Researcher: The surface this antibody Fv covers is a patch of strands and loops on the DNA-binding domain-containing protein of a Cohnella LytTR family regulator, mixing exposed hydrophobic side chains with charged ones.

The target sequence is MWLSVTRDQEGRSGLLNVSIEDVLYLESDFEKWVRVHTREEHFYIAGTLIYWTNAFQAAGHAFQKVDRNIVVHEPKIKRLDPVFAMAYFDCEIDKHAKKITLAQKYYKELVRKAGQHELTIMIAAAT

The starting Fv is VH: EVQLVESGGGLVKPGGSLKLSCAASGFTFSTELMSWVRQTPEKRLEWVAMIRPNSNDKYYPDSVKGRFTISRDNAKNTLYLQMSSLRSEDTAMYYCARLIYGIPFDYWGQGTLVTVSA VL: DIQMTQSPASQSASLGESVTITCLASQTIKNALAWYQQKPGKSPQLLIYAASKLYDGVPSRFSGSGSGTKFSFKISSLQAEDFVSYYCQQGQTTTLTFGGGTKLEIK

Co-folded model of the target and the binder:
């Protein structure tokens, strides 16, 4: 299943298609843009995070709001950092790794899902 | 090429206020944990403030809590530190720095000097 | 808060020698320790993270070891540019703390 996106905020670059399976998360400034993040790059779509969350969920994709401006493709999360409540999309990370913030309540929800084997997530050690 | 450029330092009297700025470029600022770290005249390094990409989440040590406010403008790629009720012990070089998981402060600015003196 | 006790505060050595600097944490920080170099008039520069991993572009004469509460930083075959200051820093908690620093001086 495909998502139609643009390379720029105004749609001037034209439409191209991105597989939903390559989408890691959506990000918004709440004014002009919604960014669609893949592993290597990002793209832009029109609309709101609420609209896209509803649309993806209705189509059977596990997208969840995890912070005020972040909607994540939940099965793509592979690693959690408990100290700063951050999520990563690979178990091994470098300085270029994409990451998102988590509201405390959603961090706890992800830990619960990992403990119940609903998601495969590595939780980094905490104090 | 990453750059962090601090500004707004200067001489202020005890009890005064000052606002520092840090202009960031060469990386995606909006997704990074950003921090202020100061170095005293005795060369001691002290973490002063940290802000998550969602600007509602801010952290401070007890020594500055209630007096300093970190903030960010992700549209302008700018980090701020509002300092108030300044004391002589706040005299330091103030650095803007990026904190990342597993690689603590990997990018630092050049610093801006704050002197609190009567 | 986690206190970081760095020793020695200063060290004299000659070119080509090796030196070791120690940091002790007041409680376990696992491997959440970084080492920084600071040249006079410059900001700190990251050398070592995760106790033992070299940051990009750092010469291999720098190394780090340890876990839990005791950590060591070693410079092998000292070069002239190495006679500057060094700091450790723990990142295990949101209250980040630094060691007191070590000034390395040429004999």
């Amino acid at each position: 299943m495909w998502l139609s996106v643009t390379r720029d905020q105004e749609g001037r670059s034209g439409l191209l298609n991105v597989s939903i399976e390559d989408v890691l998360y959506l990000e918004s400034d709440f004014e002009k843009w919604v960014r669609v993040h893949t592993r290597e790059e990002h793209f832009y779509i029109a609309g709101t995070l609420i609209y896209w969350t509803n649309a993806f969920q209705a189509a059977g994709h596990a997208f969840q709001k995890v912070d005020r401006n972040i909607v994540v493709h939940e099965p793509k999360i592979k690693r959690l950092d408990p100290v700063f409540a951050m999520a990563y999309f690979d178990c091994e990370i470098d300085k270029h790794a994409k990451k998102i913030t988590l509201a405390q309540k959603y961090y706890k929800e992800l830990v619960r899902k990992a403990g119940q084997h609903e998601l495969t997530i590595m939780i980094a050690a905490a104090t | 090429e990453v750059q962090l450029v601090e500004s707004g330092g200067g001489l202020v009297k005890p009890g005064g206020s000052l606002k520092l700025s840090c202009a960031a470029s060469g990386f995606t600022f909006s997704t990074e944990l950003m921090s202020w770290v100061r170095q005293t005249p005795e060369k001691r390094l002290e973490w002063v403030a940290m802000i998550r990409p969602n600007s509602n989440d801010k952290y401070y040590p007890d020594s500055v809590k209630g007096r300093f406010t970190i903030s960010r403008d992700n549209a302008k790629n700018t980090l701020y530190l509002q300092m108030s009720s300044l004391r002589s012990e706040d005299t330091a070089m103030y650095y803007c720095a990026r904190l990342i998981y597993g690689i603590p402060f990997d990018y630092w600015g050049q610093g801006t000097l704050v002197t609190v003196s009567a | 808060d986690i206190q970081m006790t760095q020793s020695p505060a200063s060290q004299s050595a000659s070119l080509g020698e090796s030196v070791t600097i120690t940091c002790l944490a007041s409680q376990t920080i696992k491997n959440a320790l970084a080492w920084y170099q600071q040249k006079p008039g410059k900001s700190p520069q990251l050398l070592i993270y995760a106790a033992s991993k070299l940051y990009d572009g750092v010469p291999s004469r720098f190394s780090g070891s340890g876990s839990g509460t005791k950590f060591s930083f070693k410079i092998s075959s000292l070069q002239a540019e190495d006679f500057v200051s060094y700091y450790c820093q723990q990142g295990q908690t949101t209250t980040l703390t630094f060691g007191g620093g070590t000034k390395l001086e040429i004999k």

Modeller: All structures and binding effects here are predicted by computer, not measured at the bench. HC and LC mark the antibody's heavy and light chains, each numbered sequentially; unprefixed residues are the target's. Initially, HC L33, HC M50, HC L99 and LC T94 surround F84, while HC R52 pairs with D67 and hydrogen-bonds to the target's backbone.

Researcher: What do HC E32->Q and LC Q27->P do in the first round?

Modeller: Predicted binding is reduced. HC E32, in CDR-H1, forms a salt bridge with K99 that neutral glutamine cannot keep, whereas LC Q27 has no stable contact. The mutant cannot be docked reliably, so blaming the lost charge is only an inference.

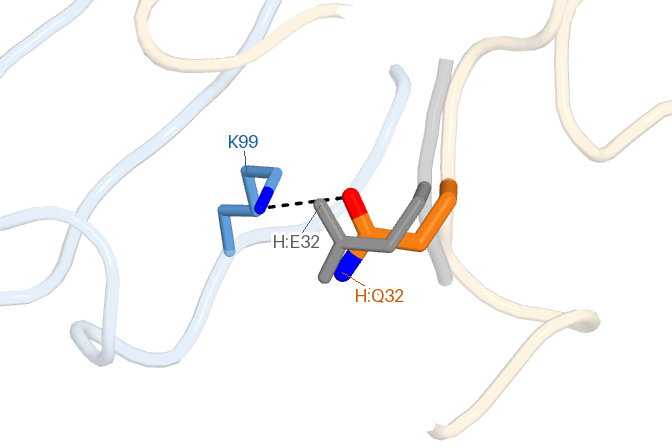
HC E32->Q near K99, with the old side chain gray, the new one orange and target residues blue. In every panel, a dashed line is a polar contact in that particular model; the description keeps to bonds found in a majority of the models.

Researcher: And HC L33->I with HC I103->R?

Modeller: The pair is predicted to strengthen binding and becomes the incumbent. In CDR-H3, HC I103 makes no lasting contact, but arginine forms a salt bridge with D81, lies against V83 and F84, and hydrogen-bonds to the backbone of A125 and A126. Its long stem and charged tip suit that mixed surface. HC I33 also adds M86, so the credit cannot be divided.

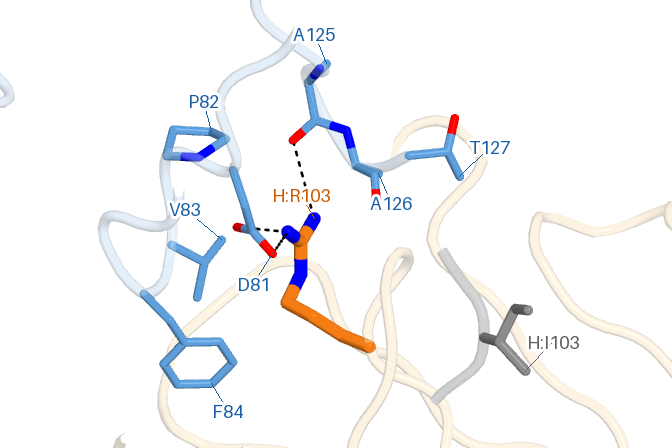
HC I103->R beside D81, V83, F84, A125 and A126, with the old binder overlaid on the new pose.

Researcher: What about HC I33->L and HC M50->D?

Modeller: Predicted binding is greatly improved, and both are carried forward. The restored leucine keeps F84 but leaves M86, and CDR-H2's aspartate touches F84 as methionine did. These contacts hardly explain the gain, though HC Y101 now reaches R79, A124 and A125, suggesting that CDR-H3 settles differently.

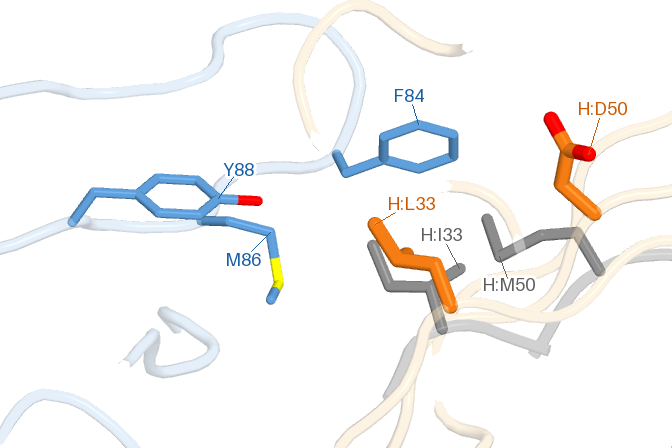
HC I33->L and HC M50->D near F84, M86 and Y88.

Researcher: Next, HC Y59->R and HC G102->E?

Modeller: They are predicted to weaken binding sharply. Arginine retains the tyrosine's contact with F84 and adds V83, but puts a charge against hydrophobic groups. Glutamate finds no partner where glycine brushed A125 and A126, and neighbouring HC Y101 loses its hold on A124 through A126. Either mutation could be responsible.

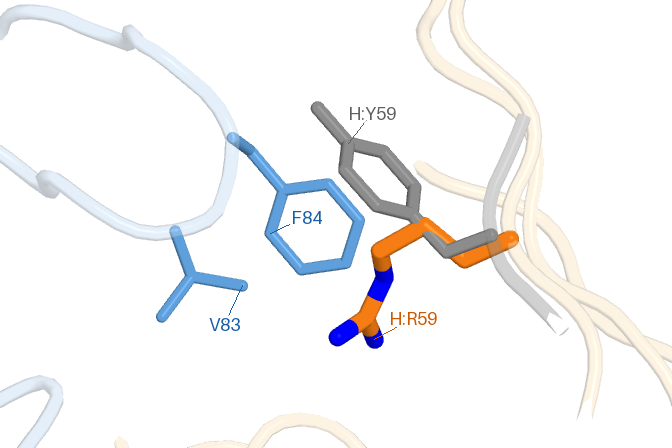
HC Y59->R beside V83 and F84.

Researcher: How do HC L33->W and HC N54->Y fare?

Modeller: Predicted binding is greatly reduced. In the incumbent, HC L33 rests on F84 and HC N54 hydrogen-bonds to D67 and T101. Large rings might crowd either site, but there is no trustworthy pose to confirm it.

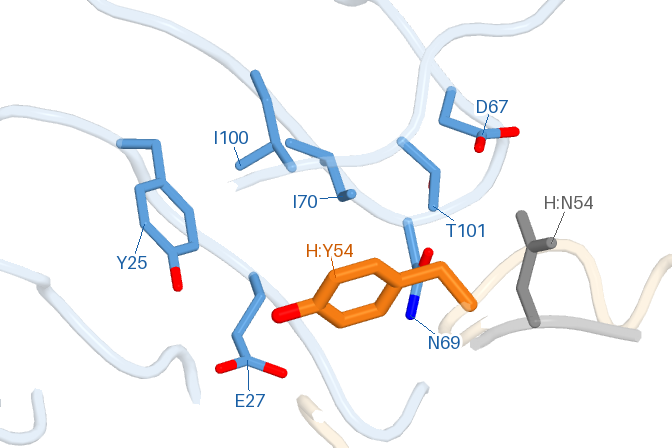
HC N54->Y with E27, D67, I70 and T101 nearby.

Researcher: What happens with HC Y101->F and LC Y55->F?

Modeller: Removing these hydroxyls is predicted to weaken binding. HC F101 stays against Y88 and I93 but loses the hydrogen bond to the A124 backbone, along with contacts to D81 and T127. LC F55 still touches K95. That points tentatively to the HC mutation.

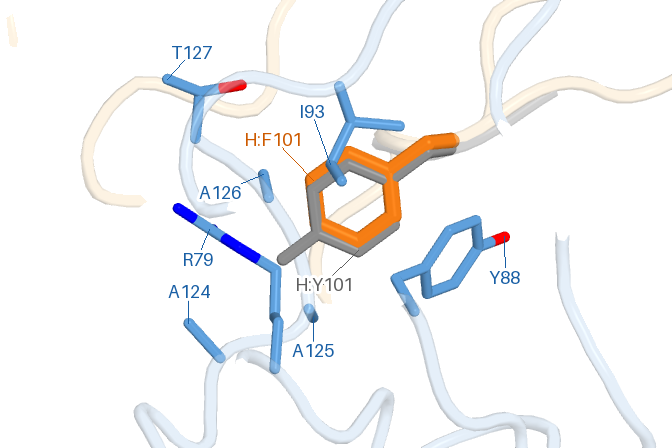
HC Y101->F among R79, Y88, I93 and A124 through T127.

Researcher: And HC T31->A, HC Y59->K, HC G102->D and LC Y55->K together?

Modeller: Predicted binding falls steeply. HC T31 only grazed K99 and HC G102 the target's tail, while the tyrosines lay against F84 and K95. Lysine at LC 55 might repel K95, and HC 59 again trades a ring for a positive charge. Without a dependable pose, the cause stays open.

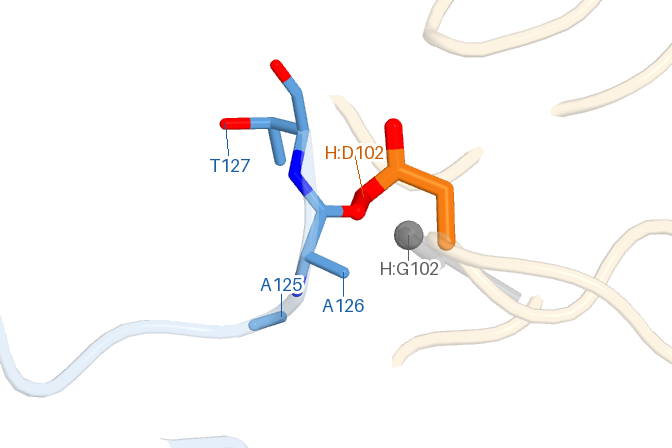
HC G102->D near A125, A126 and T127.

Researcher: What of HC S30->R, HC D50->M, HC G102->F and LC G91->S?

Modeller: Predicted binding is improved, making this the incumbent. HC R30 forms a salt bridge with E27 where serine had no steady partner, although it also approaches the like-charged R35. HC F102 lays a ring on A126 and T127, HC M50 keeps the F84 contact, and LC S91 just brushes V83. The added pairing and packing plausibly help, but no mutation is isolated.

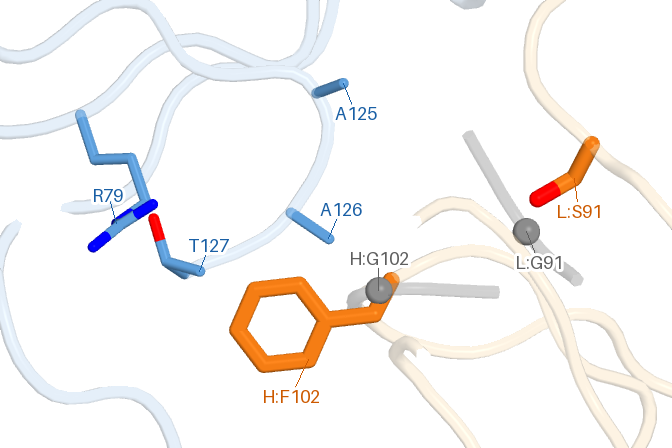
HC G102->F and LC G91->S, with R79 and A125 through T127.

Researcher: How about HC R30->Q, HC R52->P, HC L99->Q and LC Q92->A?

Modeller: This set is predicted to weaken binding severely. Proline cannot supply HC R52's hydrogen bonds to the backbone of F84, A85 and L102, and nearby HC N54 loses D67. The glutamines give up the E27 salt bridge and most of the HC 99 packing on F84; LC 92 was marginal already. Disrupting CDR-H2 looks the likeliest cause.

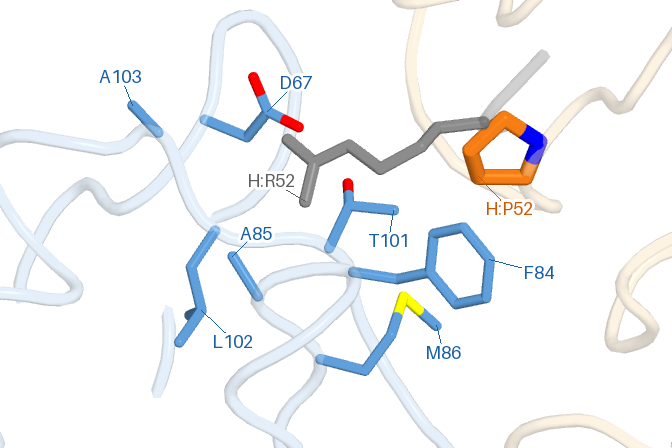
HC R52->P near D67, F84, A85, T101 and L102.

Researcher: Then HC N56->D, HC F102->G, HC R103->Y and LC N31->D?

Modeller: Predicted binding is reduced, despite HC D56 pairing with R68 and LC D31 hydrogen-bonding to T127. Tyrosine at HC 103 still hydrogen-bonds to D81, but lacks arginine's salt bridge and its bond to the A125 backbone. Glycine abandons A126 and T127, and HC L99 slips off F84. The CDR-H3 losses seem to outweigh the peripheral gains.

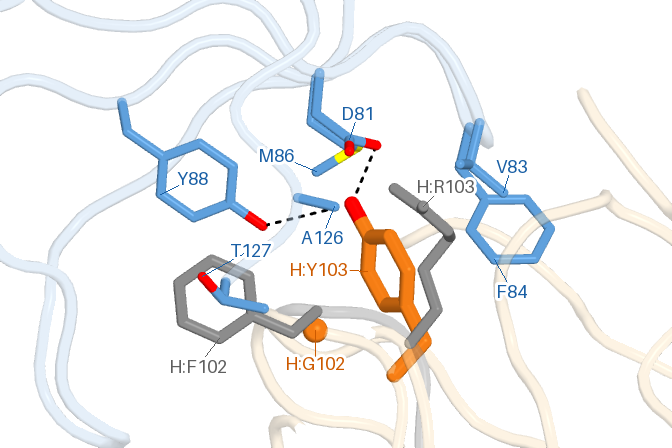
HC R103->Y and HC F102->G near D81, V83, F84, A126 and T127.

Researcher: What do HC F102->E and LC D56->E give?

Modeller: Predicted binding is essentially unchanged, so the incumbent stays. HC E102 exchanges packing on the tail for a salt bridge with R79, and LC E56 preserves aspartate's pairing with K95. An acid can therefore fit at HC 102, which casts more suspicion on the earlier HC Y59 replacements, though the background has changed.

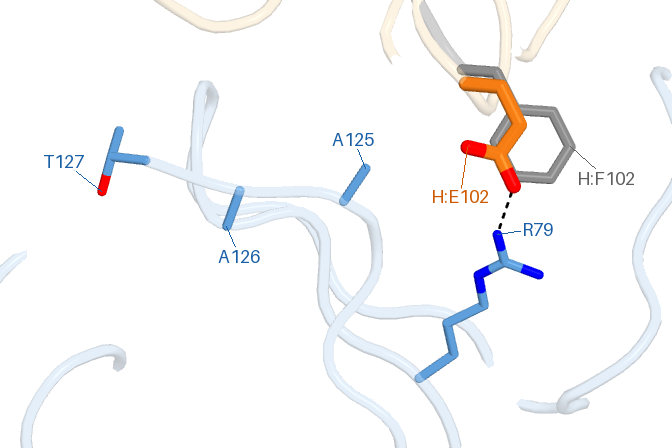
HC F102->E near R79 and A125 through T127.

Researcher: And HC R30->A, HC N54->R, HC Y101->L and LC L96->I?

Modeller: Predicted binding holds about level, and none is kept. Alanine gives up E27, but HC R54 takes over that salt bridge, leaving D67 for Y25 and I70. HC L101 keeps Y88 and swaps I93 through K95 for R79 and E92. LC 96 loses only a faint touch on F84. The gains and losses may cancel.

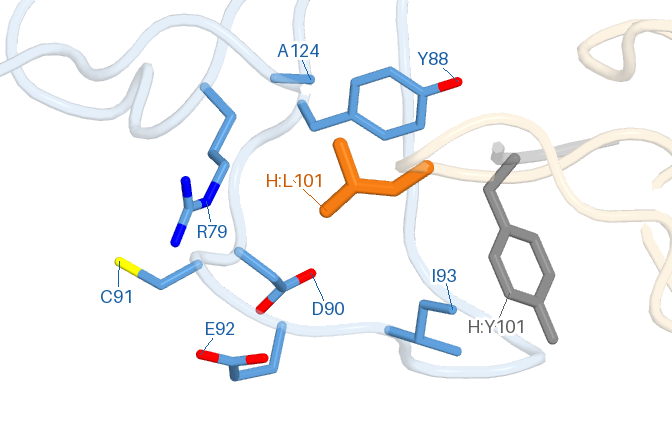
HC Y101->L near R79, Y88, E92 and I93.

Researcher: What about HC F102->L with LC L96->V?

Modeller: These leave predicted binding about the same and are not adopted. HC L102 merely grazes A124 instead of covering A126 and T127, HC Y101 shifts from D94 and K95 toward A124, and LC V96 no longer reaches F84. The ring at HC 102 appears dispensable.

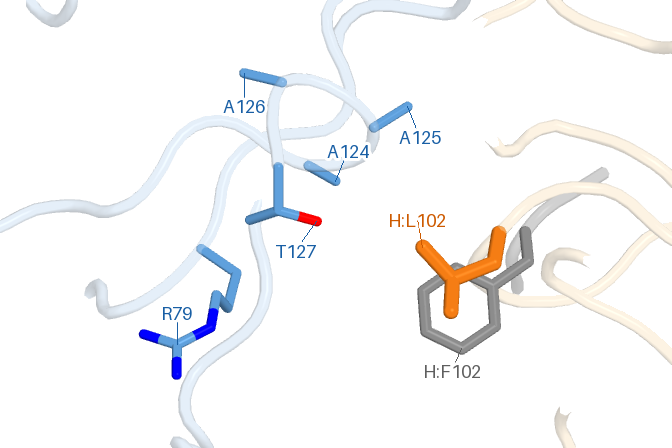
HC F102->L near R79 and A124 through T127.

Researcher: How do HC R103->E and LC D56->T come out?

Modeller: They are predicted to weaken binding. HC E103 still lies on V83 and F84, but faces D81 with a like charge and loses the A125 backbone bond. Threonine drops the LC 56 salt bridge to K95. Both losses probably matter, in unknown proportion.

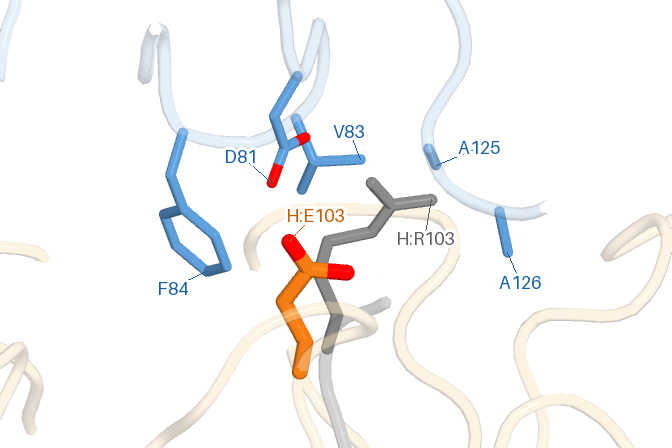
HC R103->E beside D81, V83, F84 and A125.

Researcher: Which design is best overall?

Modeller: The incumbent from round eight, carrying HC S30->R, HC G102->F, HC I103->R and LC G91->S. Its predicted binding is greatly improved over the start, with a confidently modelled interface.

Its sequence is VH: EVQLVESGGGLVKPGGSLKLSCAASGFTFRTELMSWVRQTPEKRLEWVAMIRPNSNDKYYPDSVKGRFTISRDNAKNTLYLQMSSLRSEDTAMYYCARLIYFRPFDYWGQGTLVTVSA VL: DIQMTQSPASQSASLGESVTITCLASQTIKNALAWYQQKPGKSPQLLIYAASKLYDGVPSRFSGSGSGTKFSFKISSLQAEDFVSYYCQQSQTTTLTFGGGTKLEIK

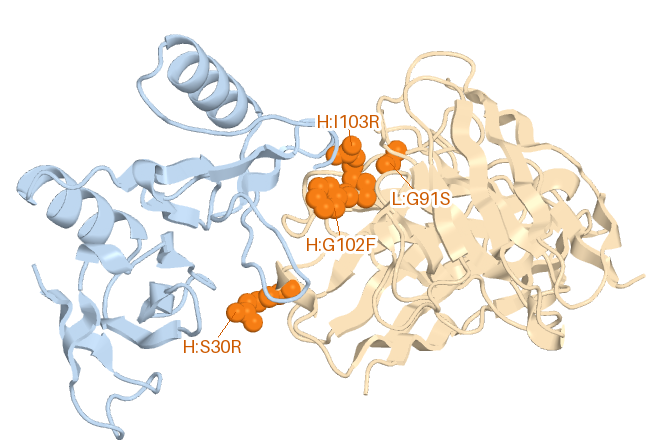
The final complex, with the target pale blue, the binder pale orange and side chains differing from the start as orange spheres.

Researcher: So what does this target want from a binder?

Modeller: The predictions favor a largely hydrophobic pocket around F84, built from HC L33, HC M50, HC Y59, HC L99 and LC T94, although HC 50 also accepts aspartate. They favor arginine at HC 103 to bridge D81 and the tail, and at HC 52 to hold the target's backbone. Around these, charges should complement the target: acids at HC 32 and LC 56 for K99 and K95, and an arginine at HC 30 or HC 54 for E27. HC 101 suits tyrosine against Y88, with leucine tolerated in one combination, while HC 102 accepts phenylalanine, leucine or glutamate.

Since the mutations come in groups, the warnings are provisional: avoid an acid facing D81, proline at HC 52, positive charge at HC 59, and bulky rings at HC 33 and HC 54 together.